Student: The starting design is a 67-residue minibinder against an antiterminator Q family protein from Hafnia, possibly just one domain of it.

Target: MRDIQKVLDMWGAWVASDSNGVDWPRVAAGFKGITPPPRKSRQQCCDDDGIAIDTAVGRLKNHNYDSYELLILYYVLRVPFRKIGKMKHCSDTHICKRIQAAEGFIDGCLAMAGITLELDC

Starting binder: SRLFRLNISFGHALRMHEVIDRLAAELRRRSSSGRARRKIRRYRRRLRRLKAEMFRLVKEIEEVLNQ

Folding the sequences together gives this model.
Amino acid sequence: MRDIQKVLDMWGAWVASDSNGVDWPRVAAGFKGITPPPRKSRQQCCDDDGIAIDTAVGRLKNHNYDSYELLILYYVLRVPFRKIGKMKHCSDTHICKRIQAAEGFIDGCLAMAGITLELDC
Amino acid sequence: SRLFRLNISFGHALRMHEVIDRLAAELRRRSSSGRARRKIRRYRRRLRRLKAEMFRLVKEIEEVLNQ
Repeated sequence: MRDIQKVLDMWGAWVASDSNGVDWPRVAAGFKGITPPPRKSRQQCCDDDGIAIDTAVGRLKNHNYDSYELLILYYVLRVPFRKIGKMKHCSDTHICKRIQAAEGFIDGCLAMAGITLELDC
Repeated sequence: SRLFRLNISFGHALRMHEVIDRLAAELRRRSSSGRARRKIRRYRRRLRRLKAEMFRLVKEIEEVLNQ
């Protein structure tokens, strides 16, 4: 029922926005010379949703850091599957499958906590 | 690389600290209710954890740079 890809896309935009102490382009550039894509206007979740989603992302970080890193690369830094695959020496299909598993983890965390997001409406 | 992973974790923690710090300040200005005070306490707990995490990450980054 929940569109977890929409959820994480809006969370990623929310994390990336209004950075006054974080230079996300510099962080992305440190990832083996990747130039971060220009940020586009994206729909962001509200702050309450962002915090709830980020809590689940934090649980993934503790459970499987590699999967957490993939979510940051793809949803926050907007690095496409092919480029992530090149950097990690994996096919883009493998990266896509790993991200889908991470998405399932986040969806499961939200479901177990009984969380209803404003963006679900 | 280890340094790259540390930078990602630090950037994420810093962003969350800035967002939650702003939200706590805004809520404190707008409301003195019991519900608001409980939410501010939860925000403050998370800010303390984020600060501790950032402190640990700085130490690890310094260790990598001093190798």

How does it sit?

Tutor: The structures and binding outcomes here are all computed, not measured. Helix 1 makes most of the contact. Its Phe4 and Ile8 rest against target Phe31 and Ile72 respectively, His12 hydrogen-bonds to target Asp54 and Tyr68, and Arg15, Met16 and Val19 gather around target Trp14 and Val15. From helix 2, Tyr43 covers target Ile51, while Lys39, Arg46 and Glu53 form salt bridges with target Asp48, Asp54 and Lys61. This design is our initial baseline.

Student: What does Y43V do in helix 2?

Tutor: Predicted binding is weaker. Tyr43 lies against target Ile51, whereas valine makes no lasting contact, probably because it is too short. Binder Leu23 also loses touch with target Asp47. Tyrosine stays.

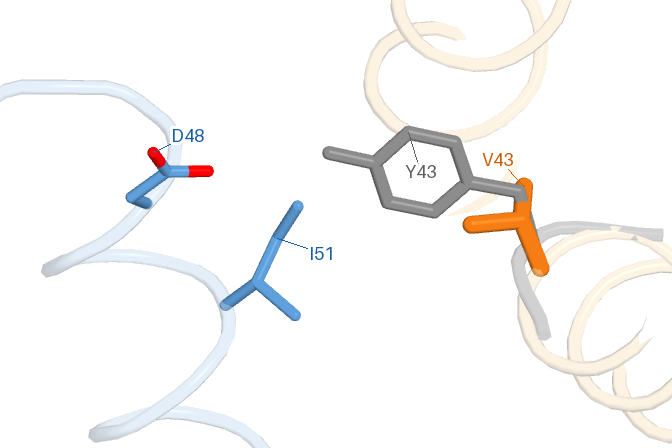
Y43V beside target Asp48 and Ile51, with the old side chain gray, the new one orange and target residues blue. Here and below, any dashes link polar atoms that lie close in one sampled model; a bond that most other predictions lack is treated as absent in the text.

Student: And R15H/L23F, both in helix 1?

Tutor: The predicted effect is strongly negative, and the mutant cannot be placed reliably. Arg15 normally hydrogen-bonds to target Ser17 and the backbone of Trp14 and Val15, while Leu23 touches target Asp47. Histidine may lack the reach for that network, or phenylalanine may crowd its site; the pair cannot tell us which.

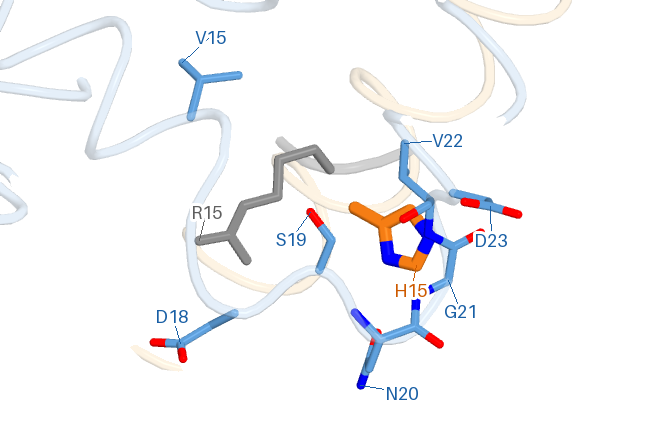
R15H, overlaid on the earlier pose, near target Val15 and the stretch from Asp18 to Asp23.

Student: How does S9T/F10Y fare in the same helix?

Tutor: It is predicted to be advantageous and becomes the baseline. Thr9 keeps serine's hydrogen bond to target Tyr65, and neither ring at position 10 has a steady target partner. The contacts don't explain the gain, and neither swap can be credited alone.

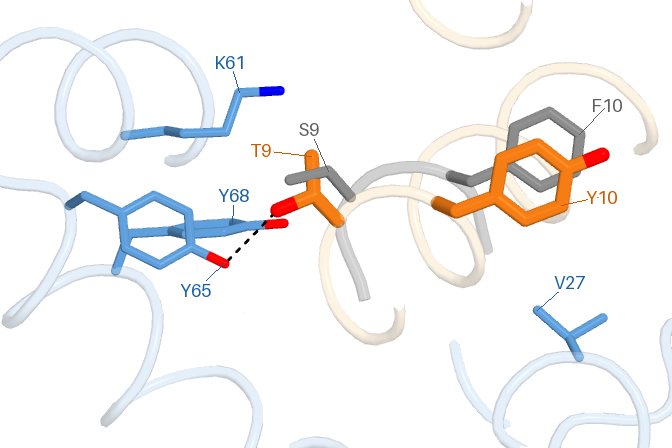
S9T/F10Y with target Val27, Lys61, Tyr65 and Tyr68.

Student: What about N7L/H12V?

Tutor: This mutant is far less likely to bind, by the model, and has no dependable placement. Asn7 only grazes target Val27, but His12 hydrogen-bonds to target Asp54 and Tyr68 and nestles against Ile72. Valine cannot make those bonds, so I suspect H12V, although the swaps come together.

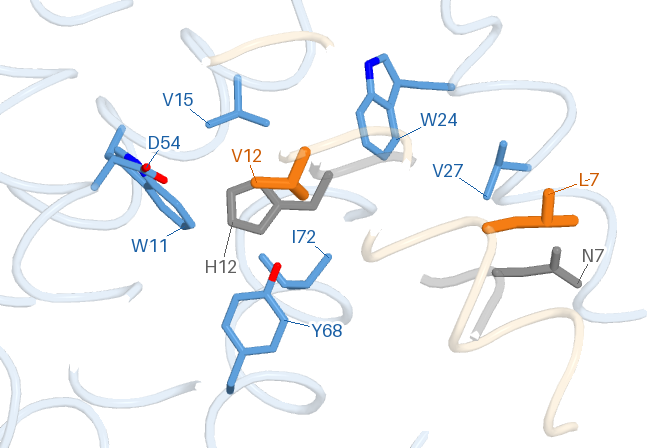
N7L/H12V among target residues including Val27, Asp54, Tyr68 and Ile72.

Student: Does L14V/M16F change anything?

Tutor: The modelled interaction gets much weaker, leaving the binder's position uncertain. Leu14 lightly brushes target Val22, and Met16 fits against target Trp14 and Asp54. A rigid ring might not fit where flexible methionine does, but shortening Leu14 could also contribute.

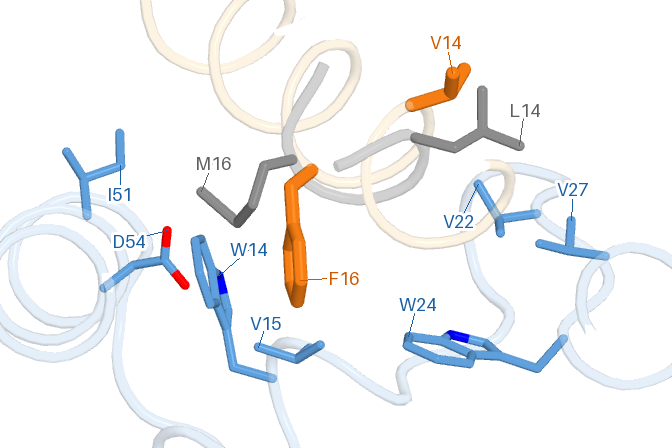
L14V/M16F, superimposed on the earlier pose, with target residues including Trp14, Val22 and Asp54.

Student: Back in helix 2, what happens with Y43R?

Tutor: It is predicted to be severely damaging, with no trustworthy bound arrangement. Arginine has length, yet it replaces the ring over target Ile51 with a flexible, charged chain. Taken with valine, that suggests this spot prefers a broad, uncharged surface.

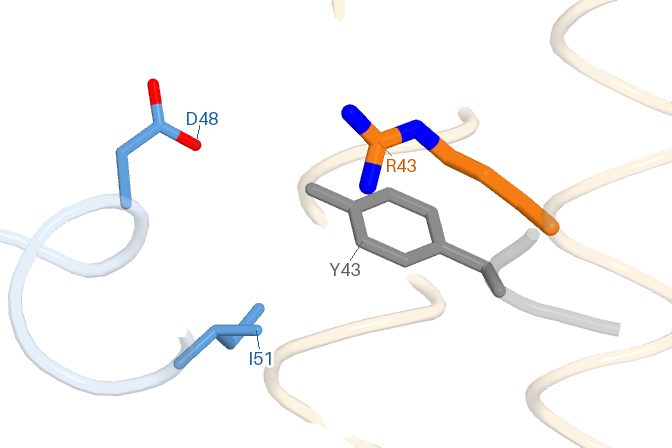
Y43R, laid over the earlier pose, beside target Asp48 and Ile51.

Student: And F4I, near the binder's N-terminus?

Tutor: It is predicted to be tolerated. Phe4 touches target Phe31, Glu69 and Met87; isoleucine retains only Phe31, which may be enough. Elsewhere, binder Glu18 gains a hydrogen bond to target Ser19 and Tyr43 loses contact with target Ile51. With no clear gain, Phe4 stays.

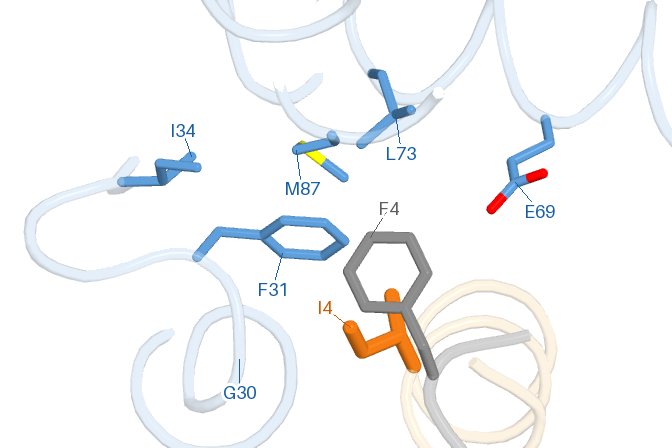
F4I with target residues including Phe31, Glu69 and Met87.

Student: What does E18I do, midway along helix 1?

Tutor: Predicted binding is much weaker, and no convincing complex emerges. Glu18 lies against target Asn20 and hydrogen-bonds to the backbone of Val22. Isoleucine cannot accept that bond, which may leave the target loop without a polar partner.

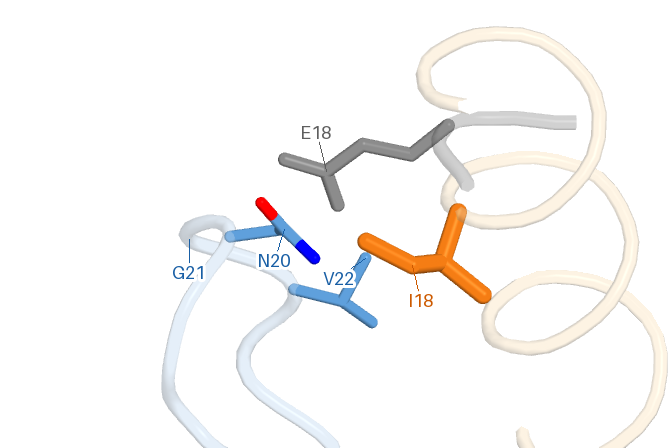
E18I, placed on the earlier pose, by target Asn20, Gly21 and Val22.

Student: And V19L, next door?

Tutor: The predicted effect is positive, so Leu19 joins the baseline. Both side chains contact target Trp14. With no new partner, the reason is an inference: leucine may cover the indole ring better, and it generally suits helices better than valine.

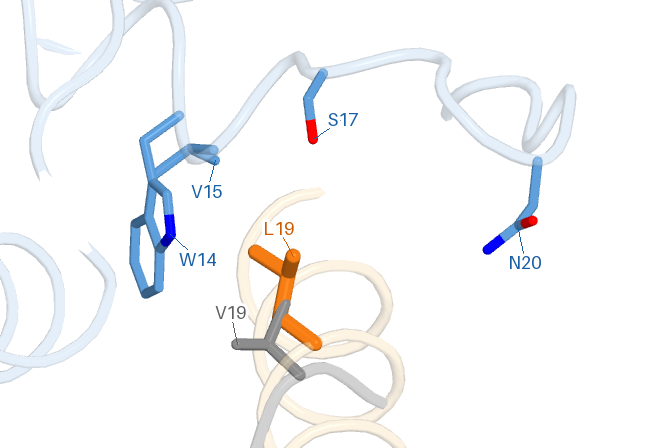
V19L with target Trp14, Val15, Ser17 and Asn20.

Student: What about L23R, a turn further along?

Tutor: The modelled interaction gets stronger, and this mutant is the new baseline. Arginine preserves leucine's contacts with target Asp47 and Ile51 and adds a salt bridge to Asp48. Its hydrocarbon stem and charged tip seem suited to this mixed surface. Nearby, binder Ile20 now meets target Ile51, Arg22 pairs with target Asp47, and Tyr43 hydrogen-bonds to target Asp48.

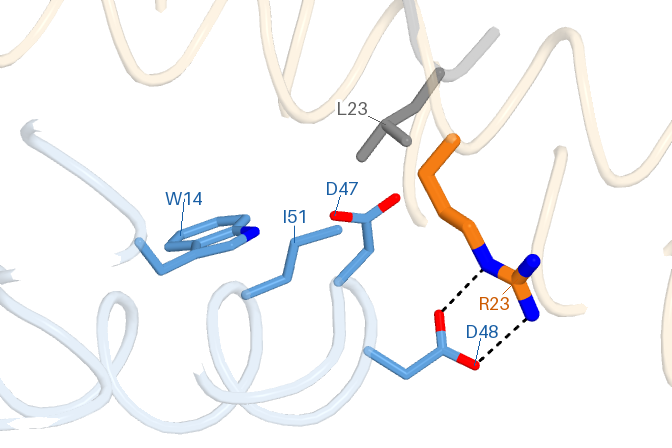
L23R with target Trp14, Asp47, Asp48 and Ile51.

Student: How does L3I/R5Q compare?

Tutor: Predicted binding is about the same, so neither swap is kept. Position 3 has no steady target contact either way. Gln5 still leans on target Tyr65 and keeps the hydrogen bond made through the binder's backbone. It adds one to target Glu69, without evident benefit.

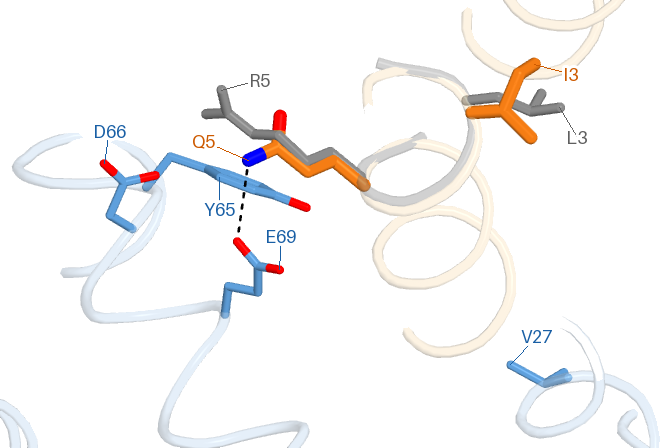
L3I/R5Q near target Val27, Tyr65, Asp66 and Glu69.

Student: And R46K in helix 2?

Tutor: The predicted effect is neutral. Arg46 forms a salt bridge with target Asp54 and hydrogen-bonds to Thr55 and the backbone of Ile51. Lysine keeps the Thr55 bond and rests against Ile51, suggesting the bridge is dispensable here. The baseline retains arginine.

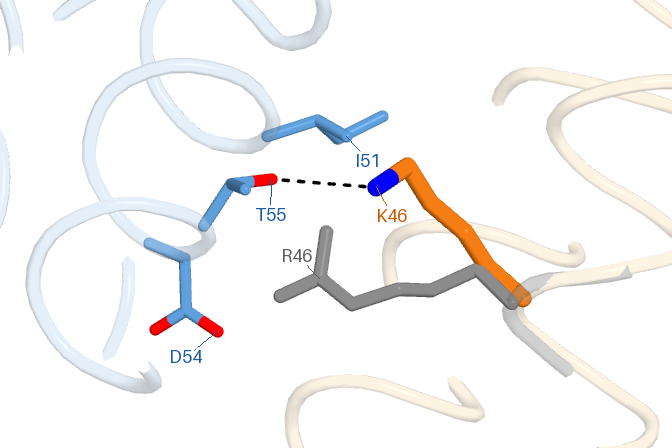
R46K with target Ile51, Asp54 and Thr55.

Student: What does N7L do by itself?

Tutor: It is predicted to be tolerated, though it isn't adopted. Asn7 just skims target Ala28, and leucine has no persistent partner. This points toward H12V as the trouble in the earlier pair, though the baseline has since changed.

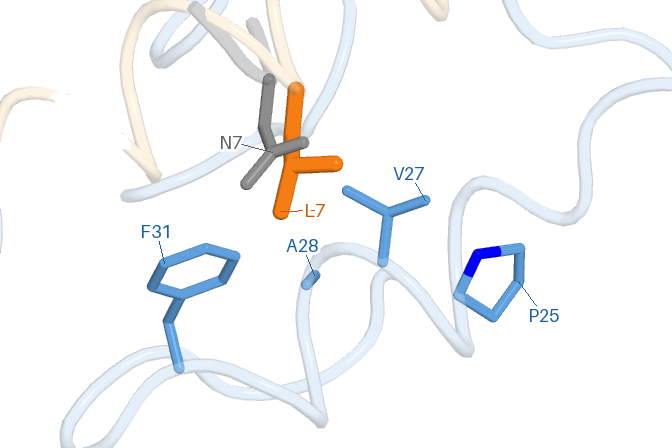
N7L near target Pro25, Val27, Ala28 and Phe31.

Student: And N7Y?

Tutor: The modelled interaction is essentially unchanged. Tyrosine trades a faint contact with target Ala28 for a faint one with Phe31. Position 7 seems too peripheral to matter much, and asparagine remains.

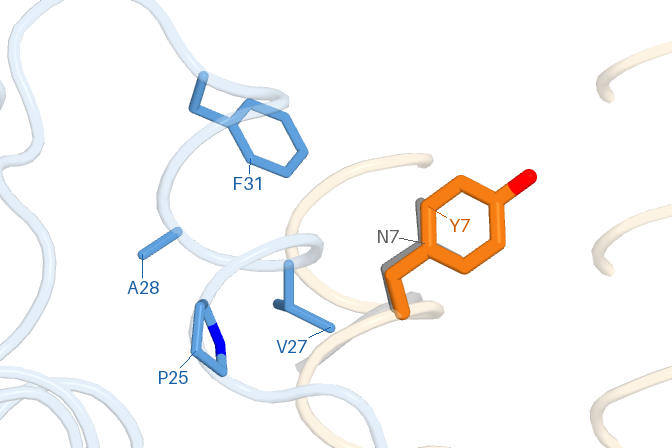
N7Y near target Pro25, Val27, Ala28 and Phe31.

Student: What does F4I do on the present baseline?

Tutor: Predicted binding again holds level. Isoleucine gives up target Glu69 and Met87 but touches Gly30 and Phe31, while binder Ile8 picks up Glu69. Either hydrophobic side chain seems to serve, and Phe4 is retained.

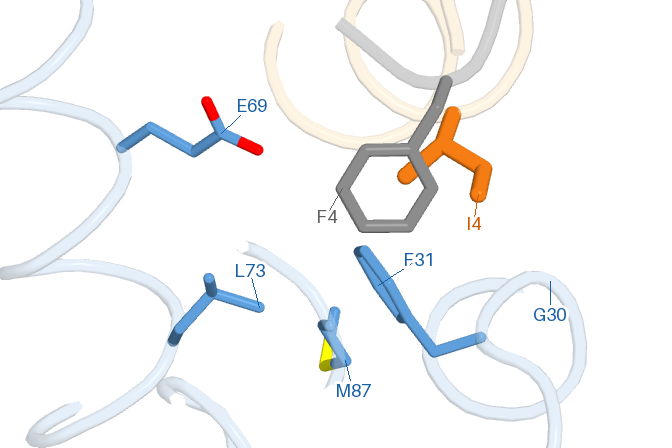
F4I with target Gly30, Phe31, Glu69, Leu73 and Met87.

Student: What happens with H12W?

Tutor: The predicted effect is sharply negative, with no reliable binding geometry. His12 sits among target Trp24, Tyr68 and Ile72, hydrogen-bonding to Asp54 and Tyr68. Tryptophan is probably too bulky, and its ring lacks histidine's ability to donate and accept hydrogen bonds at once.

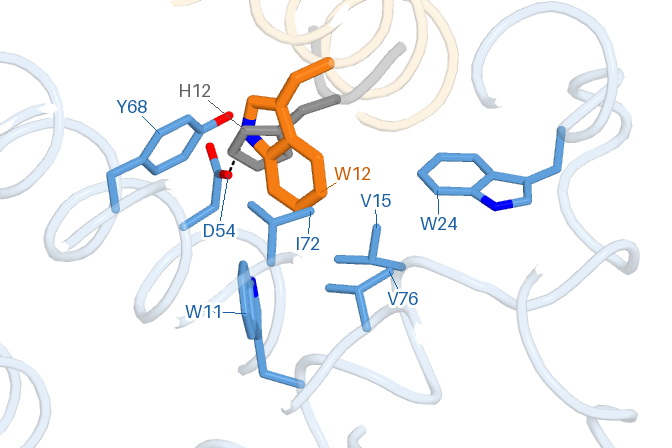
H12W among target residues including Trp24, Asp54, Tyr68 and Ile72.

Student: And H12S?

Tutor: That mutant is much less likely to bind, by the model. Serine makes no stable target contact, and the binder shifts: Leu14 leaves target Val22, and Arg15 loses its side-chain hydrogen bond to target Ser17 and its contact with Ser19. Together, the swaps here suggest the pocket needs both histidine's size and its polar groups.

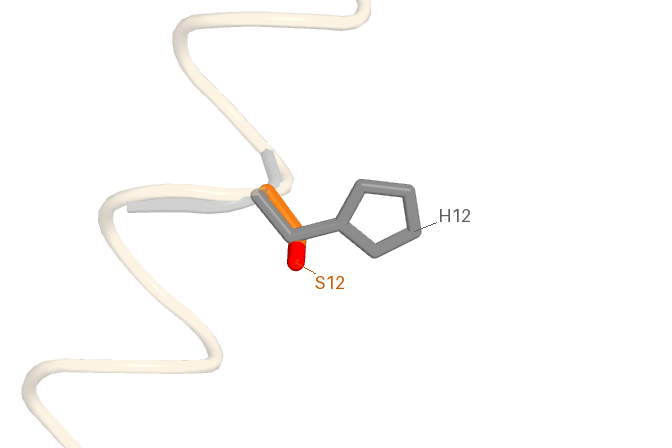
H12S, with the old binder overlaid on the new pose and no target residue near enough to draw.

Student: What about R22K in helix 1?

Tutor: It is predicted to be tolerated, with no gain to carry forward. Arg22's salt bridge to target Asp47 disappears, and lysine finds no steady partner. Elsewhere, binder Phe4 meets target Gly30, and Arg5 comes near the like-charged target Lys88. The lost bridge appears to contribute little.

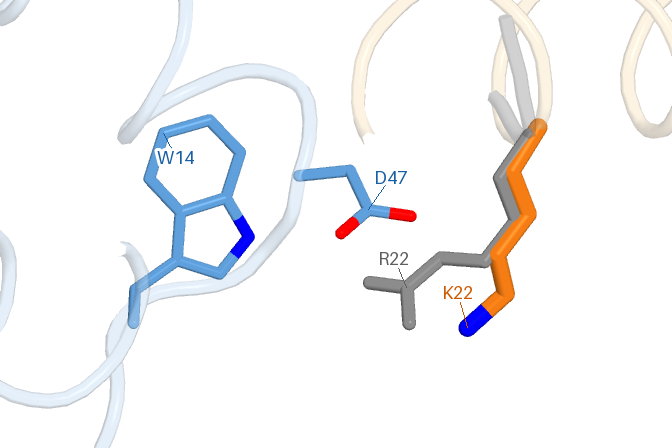
R22K with target Trp14 and Asp47.

Student: Which design comes out best overall?

Tutor: The one carrying S9T/F10Y/V19L/L23R. Its predicted binding is much stronger than the starting design's, and its interface is modelled with confidence.

Final binder: SRLFRLNITYGHALRMHELIDRRAAELRRRSSSGRARRKIRRYRRRLRRLKAEMFRLVKEIEEVLNQ

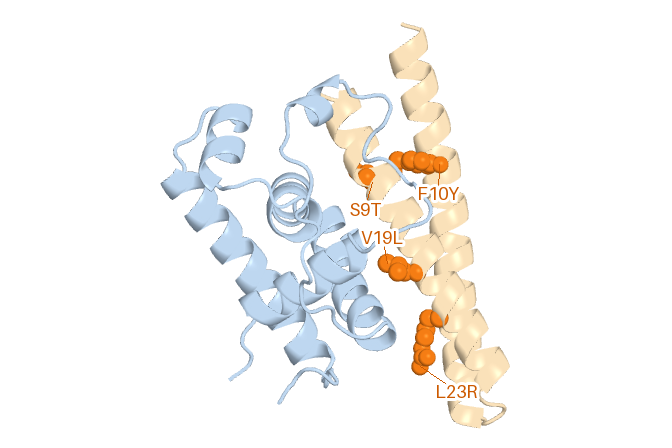
The final complex, with the target pale blue, the binder pale orange and side chains that differ from the start as orange spheres.

Student: So what does this target want from a binder?

Tutor: The predictions favor histidine at binder position 12, linking target Asp54 and Tyr68, and Glu18 as a polar partner for the target loop around Asn20. They favor leucine at 19 against target Trp14, tyrosine at 43 over target Ile51, and arginine at 23 reaching target Asp48. Thr9 and Tyr10 are supported only as a pair. Arg15 and Met16 look worth keeping, though each was changed only alongside another residue.

There is more freedom at position 4, where either phenylalanine or isoleucine can meet target Phe31, at peripheral position 7, and at 22 and 46, which accept lysine. The predictions argue against shrinking or enlarging His12, making position 18 hydrophobic, or replacing the Tyr43 ring with a short or positively charged side chain.